# Antibody variants against YggU

The target is the bacterial UPF0235 protein YggU: MTRCEDGLVLRLYIQPKASRDSIVGLHGDEVKVAITAPPVDGQANSHLIKFLGKQFRVAKSQIVIEKGELGRHKQVKIIHPQQIPPEITALTE

The starting antibody Fv, numbered sequentially along each chain: VH: QVQLVQSGAEVKKPGASVKVSCKAFGYTSTDYYMHWVRQAPGQGLEWVGSIRFSDGDTNYAQKFQGRVTMTRDTSISTAYMELSRLRSDDTAVYYCAREELTEGYKMIWGQGTMVTVSS VL: DIQMTQSPSSVSASVGDRVTIACRASESVIYSLNWYQQRPGKAPQLLIYAASYLQSGVPSRFSGSGSGTDFTLTINSLQPEDFATYYCQQDYSSPWTFGGGTKLEIK

The predicted pose of the binder on its target:
Amino acid sequence: MTRCEDGLVLRLYIQPKASRDSIVGLHGDEVKVAITAPPVDGQANSHLIKFLGKQFRVAKSQIVIEKGELGRHKQVKIIHPQQIPPEITALTE
Amino acid sequence: QVQLVQSGAEVKKPGASVKVSCKAFGYTSTDYYMHWVRQAPGQGLEWVGSIRFSDGDTNYAQKFQGRVTMTRDTSISTAYMELSRLRSDDTAVYYCAREELTEGYKMIWGQGTMVTVSS
Amino acid sequence: DIQMTQSPSSVSASVGDRVTIACRASESVIYSLNWYQQRPGKAPQLLIYAASYLQSGVPSRFSGSGSGTDFTLTINSLQPEDFATYYCQQDYSSPWTFGGGTKLEIK
């Protein structure tokens, strides 16, 4: 996880088919995010971005998947987050 | 490379309905939002609403709530916008615009569909 | 709804000029501000998202700045193909709203 001038870059591990959406915690050096959507056929990214948008209080255009579009390992930039979830705040320390 | 092709121009009378289609060509997933934006002749842009292509979740501008229905058919990669109880001030070019949220932020636009409402 | 006000409504400039276009939101949109270019007879094209991020393929002579309520699009070294109408648009809240447009005329 990297702070930068205009936002926060996160490396995520996506846990699909969860019972609820949540930021779980660390999974190795990645932030584990559980989502209810299935992991394949292109349905996960719009769901993930909507969830992260709510968590960080930003528009969808402010959440950029930089790497890992189709995989469970994603690098995501949150541009100018207005809120940082407690699970992520703990990691920045 | 994804291209969006919209259905042809329509001429309607007040009170009628119109259904505009927007078909995606090229490799596509269902993991995107389709927006509909209209532009009256000589005027600016007005957002009508959006649909999440994967599950059909819709969001309409309040101005159009009750008159607009957005749907999609994932098997033919096609989105639809239906506008009912047409008025003369609904005369506009209607664009579909695909919001892609992967590998940077992208907007891909259809060519537009002219809808003319006249008595 | 958040109202977007653009100025000027039109501008005439020469190739090579620097042009700035202003956009003001009726309430804060923070950084949730996009810029579009619409050439005559064509669909709009996204130029800039999140106030200052260039869309892939957009020439570096385009730049965006601002936050909150006040935003600026700048075109350095104006080219003949930049003849178009430019719109700002907020995606902070539903409904999306656009500015009234700025028509750029090139001599």

All structures and shifts in binding here are computed predictions, unconfirmed by measurement.

## 1. Light S94E

With light S94E, would the binder hold the target more firmly? No, it is predicted to hold about as firmly as before.

Neither serine nor glutamate at this CDR-L3 position makes steady contact. Elsewhere, heavy Asp31 gains a hydrogen bond to target Asn45 and light Tyr49 settles against target Ser61, while heavy Asp57 loses its salt bridge to target Lys50. The starting sequence remains the working design.

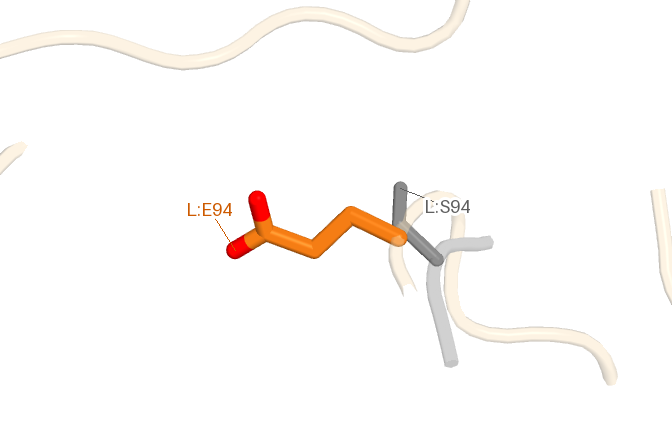
Light S94E, with the old side chain gray and the new one orange; target residues, blue in close-ups, are too distant to appear here. Here and below, any dashes link polar atoms that lie close in one sampled model; some don't hold up in repeat predictions, and the text doesn't count them.

## 2. Heavy D31G

Should we expect heavy D31G to boost binding? No, expect a steep decline.

Heavy Asp31 in CDR-H1 nestles against target Gly42, Gln43, Asn45 and Ser46, hydrogen bonding to the backbone of the last two and to the serine side chain. A helix begins here, a setting that generally suits a carboxylate. Glycine offers no such group, and the candidate cannot be placed reliably on the target.

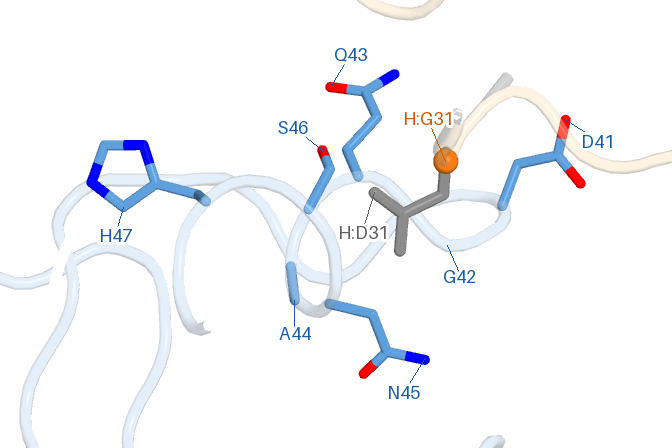
Heavy D31G beside the target stretch from Asp41 to His47.

## 3. Heavy E103P

Does heavy E103P make a better, worse or equivalent binder? A far worse one, by prediction.

Heavy Glu103 in CDR-H3 forms a backbone hydrogen bond with target Ile65, although it lies near the like charge of target Glu69. Proline removes the charge, but also removes the backbone NH and restricts the loop. This version of the loop may accommodate that poorly, but without a dependable model of the complex the cause is uncertain.

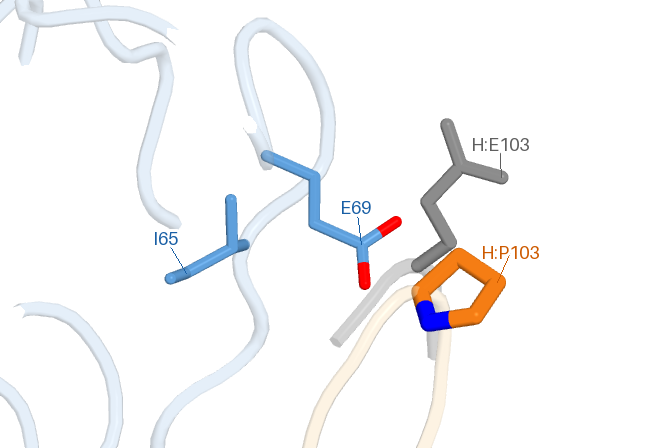
Heavy E103P with target Ile65 and Glu69.

## 4. Light Y49I

Does light Y49I compromise recognition of the target? No, predicted recognition is essentially unaffected.

Light Tyr49, a framework residue, only grazes target Ser61 and Ile79, and isoleucine still brushes the serine. Heavy Arg52 gains contact with target Ser46, and light Asp91 with target Ala59. Meanwhile, light Ala50 leaves target Ile79, and heavy Glu103 loses its backbone bond to target Ile65. These shifts may offset one another, and the change is not kept.

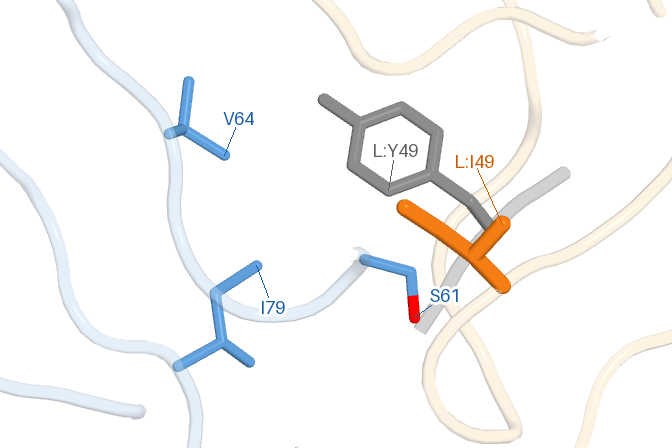
Light Y49I with target Ser61, Val64 and Ile79.

## 5. Heavy Y33R

Does the heavy Y33R candidate outperform the working design? No, it is predicted to underperform badly.

Heavy Tyr33 in CDR-H1 rests against target Lys60. An aromatic ring suits lysine's long side chain, whereas arginine brings another positive charge. Repulsion and lost packing could explain why no convincing bound arrangement emerges.

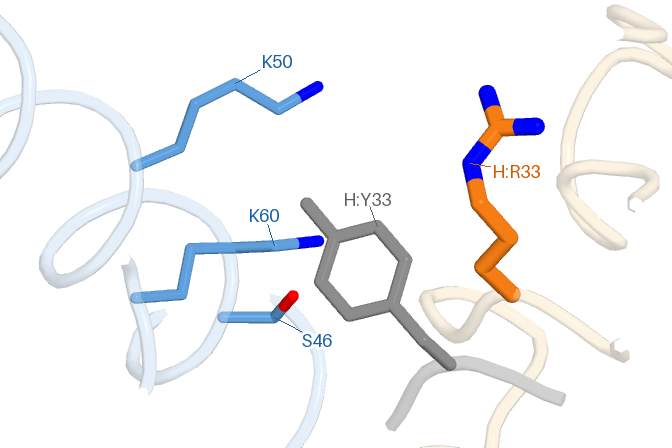
Heavy Y33R with target Ser46, Lys50 and Lys60.

## 6. Heavy E99Y

Is binding enhanced by heavy E99Y? No, computed binding is greatly diminished.

Heavy Glu99 in CDR-H3 forms a salt bridge with target Lys60. Tyrosine is bulkier and neutral, so it cannot preserve that pairing. The candidate's position on the target is unresolved, but the missing charge is a likely cause.

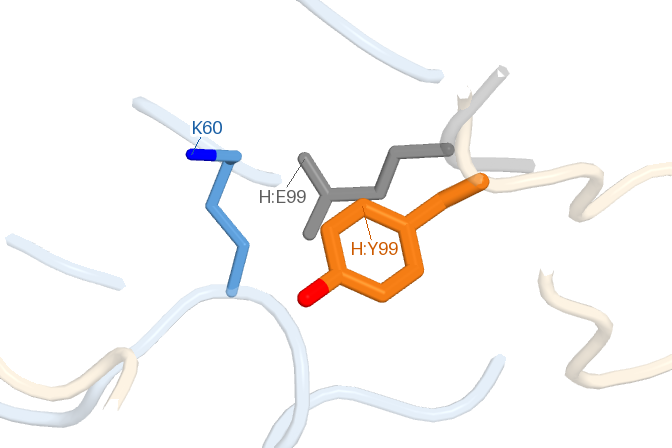
Heavy E99Y laid onto the working design's pose, with target Lys60.

## 7. Heavy Y105T

Would heavy Y105T give the binder a firmer hold? No, the predicted hold is much weaker.

Heavy Tyr105 in CDR-H3 lies against Ser61 in a target helix. Threonine keeps a hydroxyl but lacks the ring's reach and broad face, so it probably cannot cover the same surface. The prediction yields no trustworthy complex.

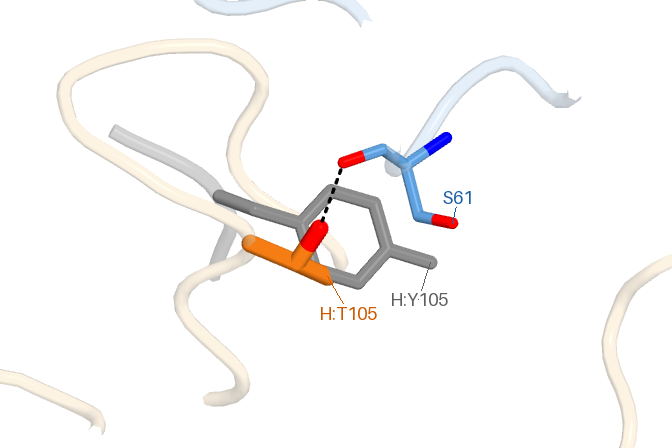
Heavy Y105T with target Ser61.

## 8. Heavy D31N

Is a boost in binding likely from heavy D31N? No, a large drop is expected.

Asparagine resembles heavy Asp31 in size and can form hydrogen bonds, yet the candidate finds no reliable fit. Together with the glycine result, this suggests that the helix start at target Asn45 and Ser46 favors the negatively charged carboxylate itself.

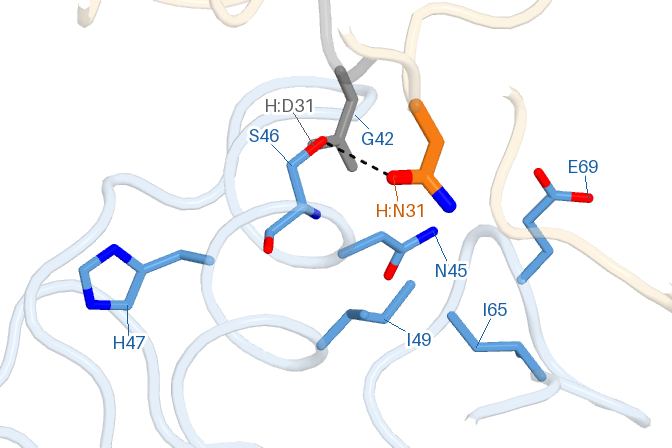
Heavy D31N with target residues including Gly42, Asn45, Ser46 and His47.

## 9. Heavy L101Y

How does heavy L101Y rate: better, worse or equivalent? It gives a better predicted binder.

Heavy Leu101 in CDR-H3 sits against target Ile49 and Lys60, and tyrosine keeps both partners. Its ring may cover their hydrocarbon surfaces more fully. Elsewhere, heavy Asp31 trades contact with target Gly42 for Ala44, and heavy Arg52 meets target Ser46. This candidate becomes the working design.

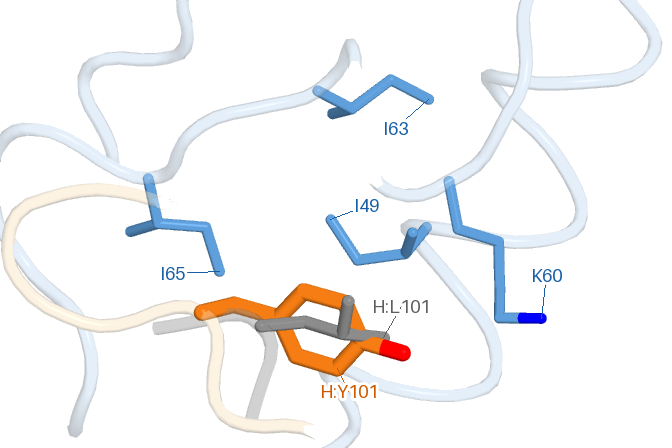
Heavy L101Y with target Ile49, Lys60, Ile63 and Ile65.

## 10. Light S94E

With heavy Tyr101 in place, does light S94E impair recognition? No, modelled recognition stays about the same.

Light Ser94 has no lasting contact with the target, and glutamate acquires none. The added charge appears to have no partner in this setting, so the working design keeps serine.

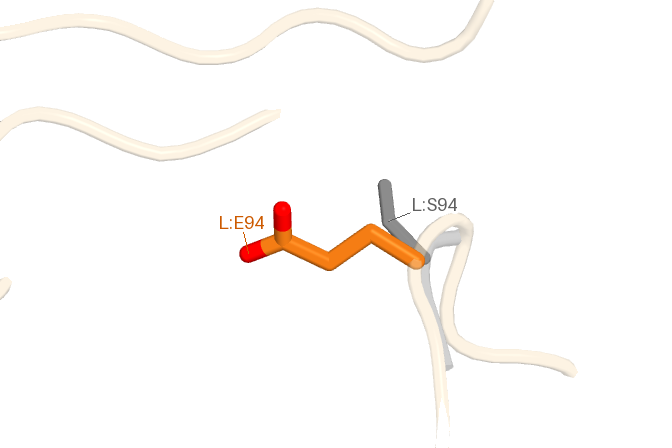
Light S94E, with no target residue near enough to draw.

## 11. Light D91N

Does light D91N beat the working design at binding? No, it falls far behind in the prediction.

Light Asp91 in CDR-L3 hydrogen bonds to target Ser61. A carboxylate generally accepts a hydroxyl's hydrogen bond more strongly than a neutral amide does. That may account for the loss, although the asparagine's contacts cannot be established.

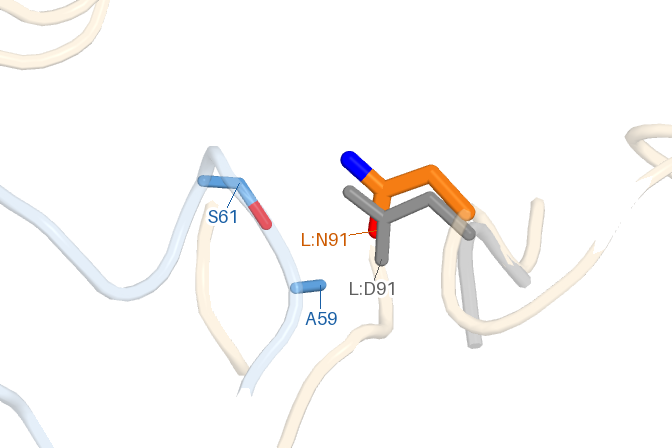
Light D91N laid onto the working design's pose, with target Ala59 and Ser61.

## 12. Light Y31L

Does light Y31L enhance binding? No, predicted binding is sharply reduced.

Light Tyr31 in CDR-L1 leans on His80 in a target loop. Leucine is hydrophobic but lacks a flat aromatic face, which may be what suits the histidine ring. No clear binding orientation emerges for this candidate.

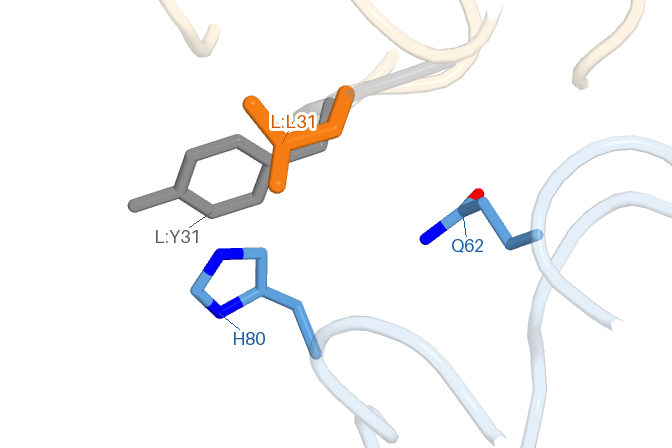
Light Y31L with target Gln62 and His80.

## 13. Light Y53D

Would the binder grip more firmly with light Y53D? No, it is expected to grip far less firmly.

Light Tyr53 in CDR-L2 hydrogen bonds to target Asp6 and covers target Ile79. Aspartate would plausibly repel the former and offer little nonpolar surface to the latter. The modelled complex is too uncertain to separate these effects.

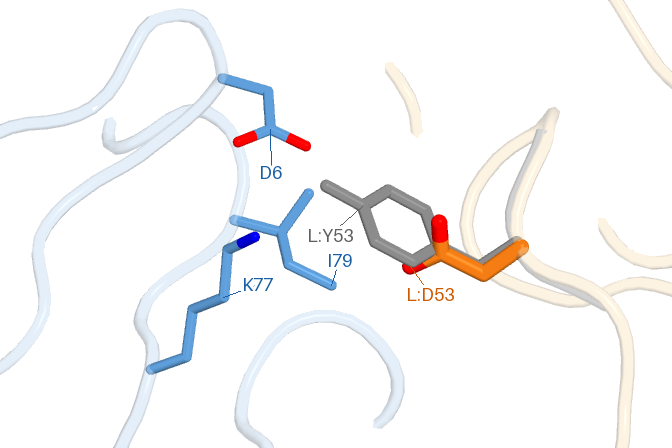
Light Y53D laid onto the working design's pose, with target Asp6, Lys77 and Ile79.

## 14. Light I30G

Should we expect stronger binding from light I30G? Yes, a boost is predicted.

Light Ile30 in CDR-L1 presses against target Gln82, whereas glycine only skims it. Reduced contact does not explain the gain, though less bulk or a more flexible backbone might let the loop settle more comfortably. The change joins heavy L101Y in the working design.

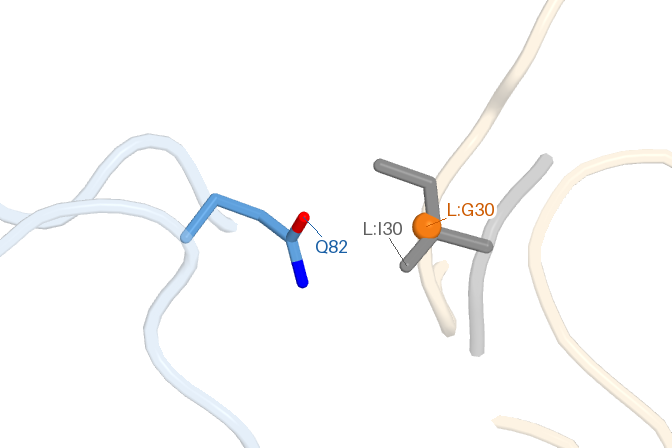
Light I30G with target Gln82.

## 15. Heavy E103P

On this working design, is heavy E103P better, worse or equivalent? Predicted binding is equivalent.

Heavy Glu103 now has no steady contact, so there is no backbone bond with the target to lose. Proline lightly touches target Val64 and Ile65, and heavy Thr102 gains a hydrogen bond to target Glu69. The contrast with candidate 3 suggests that proline's cost depends on how the loop sits. Glutamate stays.

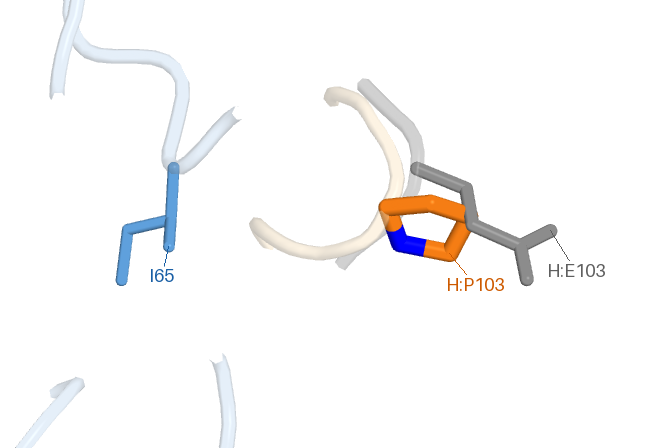
Heavy E103P with target Ile65.

## 16. Light S94E

With light Gly30 also present, does light S94E compromise recognition? No, predicted recognition improves.

Where light Ser94 has no stable partner, glutamate forms a salt bridge with target Lys50. Heavy Arg52 also no longer sits close to that lysine's like charge. The bridge is absent in candidates 1 and 10, so light Gly30 may help bring it within reach. The change is carried forward.

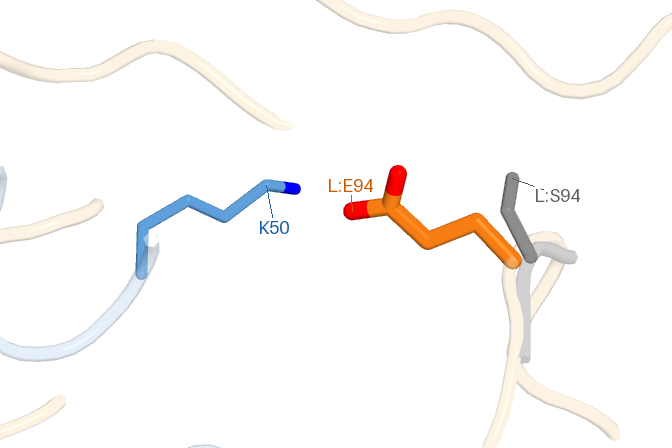
Light S94E with target Lys50.

## 17. Heavy E99V

Does the heavy E99V candidate outperform the working design? No, its computed binding is far poorer.

Valine loses the salt bridge from heavy Glu99 to target Lys60 and makes no steady contact of its own. Heavy Tyr33 gains a hydrogen bond to the backbone of target Ser46, and heavy Asp57 pairs with target Lys50, though the positive heavy Arg52 again approaches that lysine. As with tyrosine, the missing carboxylate seems decisive.

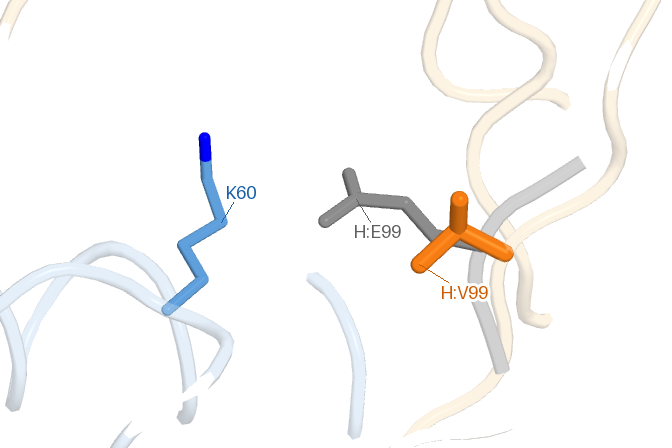
Heavy E99V with target Lys60.

## 18. Light E94D

Is binding enhanced by light E94D? No, it is predicted to be essentially unaltered.

Aspartate is shorter than light Glu94, and the salt bridge with target Lys50 gives way to a glancing contact. The retained negative charge may still attract the lysine from farther away. The working design keeps glutamate.

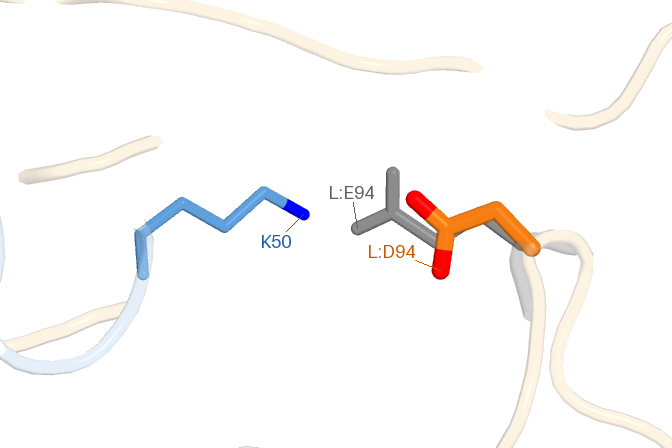
Light E94D with target Lys50.

## The resulting design

Candidate 16 is the best overall, carrying heavy L101Y, light I30G and light S94E: VH: QVQLVQSGAEVKKPGASVKVSCKAFGYTSTDYYMHWVRQAPGQGLEWVGSIRFSDGDTNYAQKFQGRVTMTRDTSISTAYMELSRLRSDDTAVYYCAREEYTEGYKMIWGQGTMVTVSS VL: DIQMTQSPSSVSASVGDRVTIACRASESVGYSLNWYQQRPGKAPQLLIYAASYLQSGVPSRFSGSGSGTDFTLTINSLQPEDFATYYCQQDYSEPWTFGGGTKLEIK

It is predicted to bind far better than the start, with moderate confidence in its modelled interface.

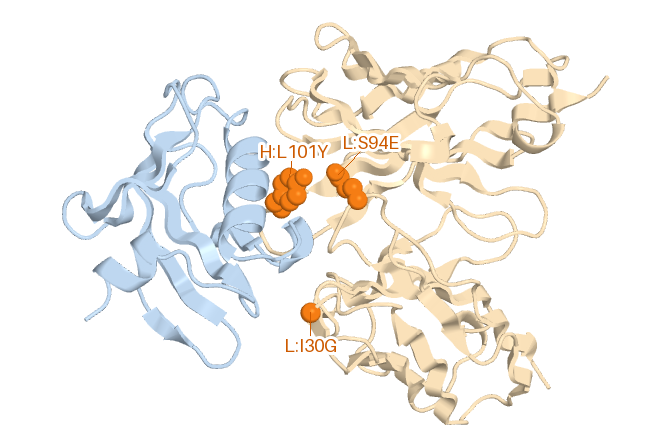
The whole final complex, with the target pale blue, the binder pale orange and the side chains that differ from the start as orange spheres.

## What YggU wants from a binder

The predictions favor well-placed acidic side chains: heavy Asp31 at target Asn45 and Ser46, heavy Glu99 at target Lys60, and light Asp91 at target Ser61. With heavy Tyr101 and a small light Gly30 in place, they also favor an acid at light position 94, near target Lys50.

Tyrosines supply much of the favored packing: heavy Tyr33 and Tyr101 around target Lys60, heavy Tyr105 on target Ser61, light Tyr31 on target His80, and light Tyr53 at target Asp6 and Ile79.

The predictions argue against neutralizing those acids, even with a similar amide, replacing those rings with smaller side chains, or adding positive charge beside target Lys60. Proline at heavy position 103 calls for caution, since its predicted effect ranges from neutral to very harmful depending on the rest of the binder.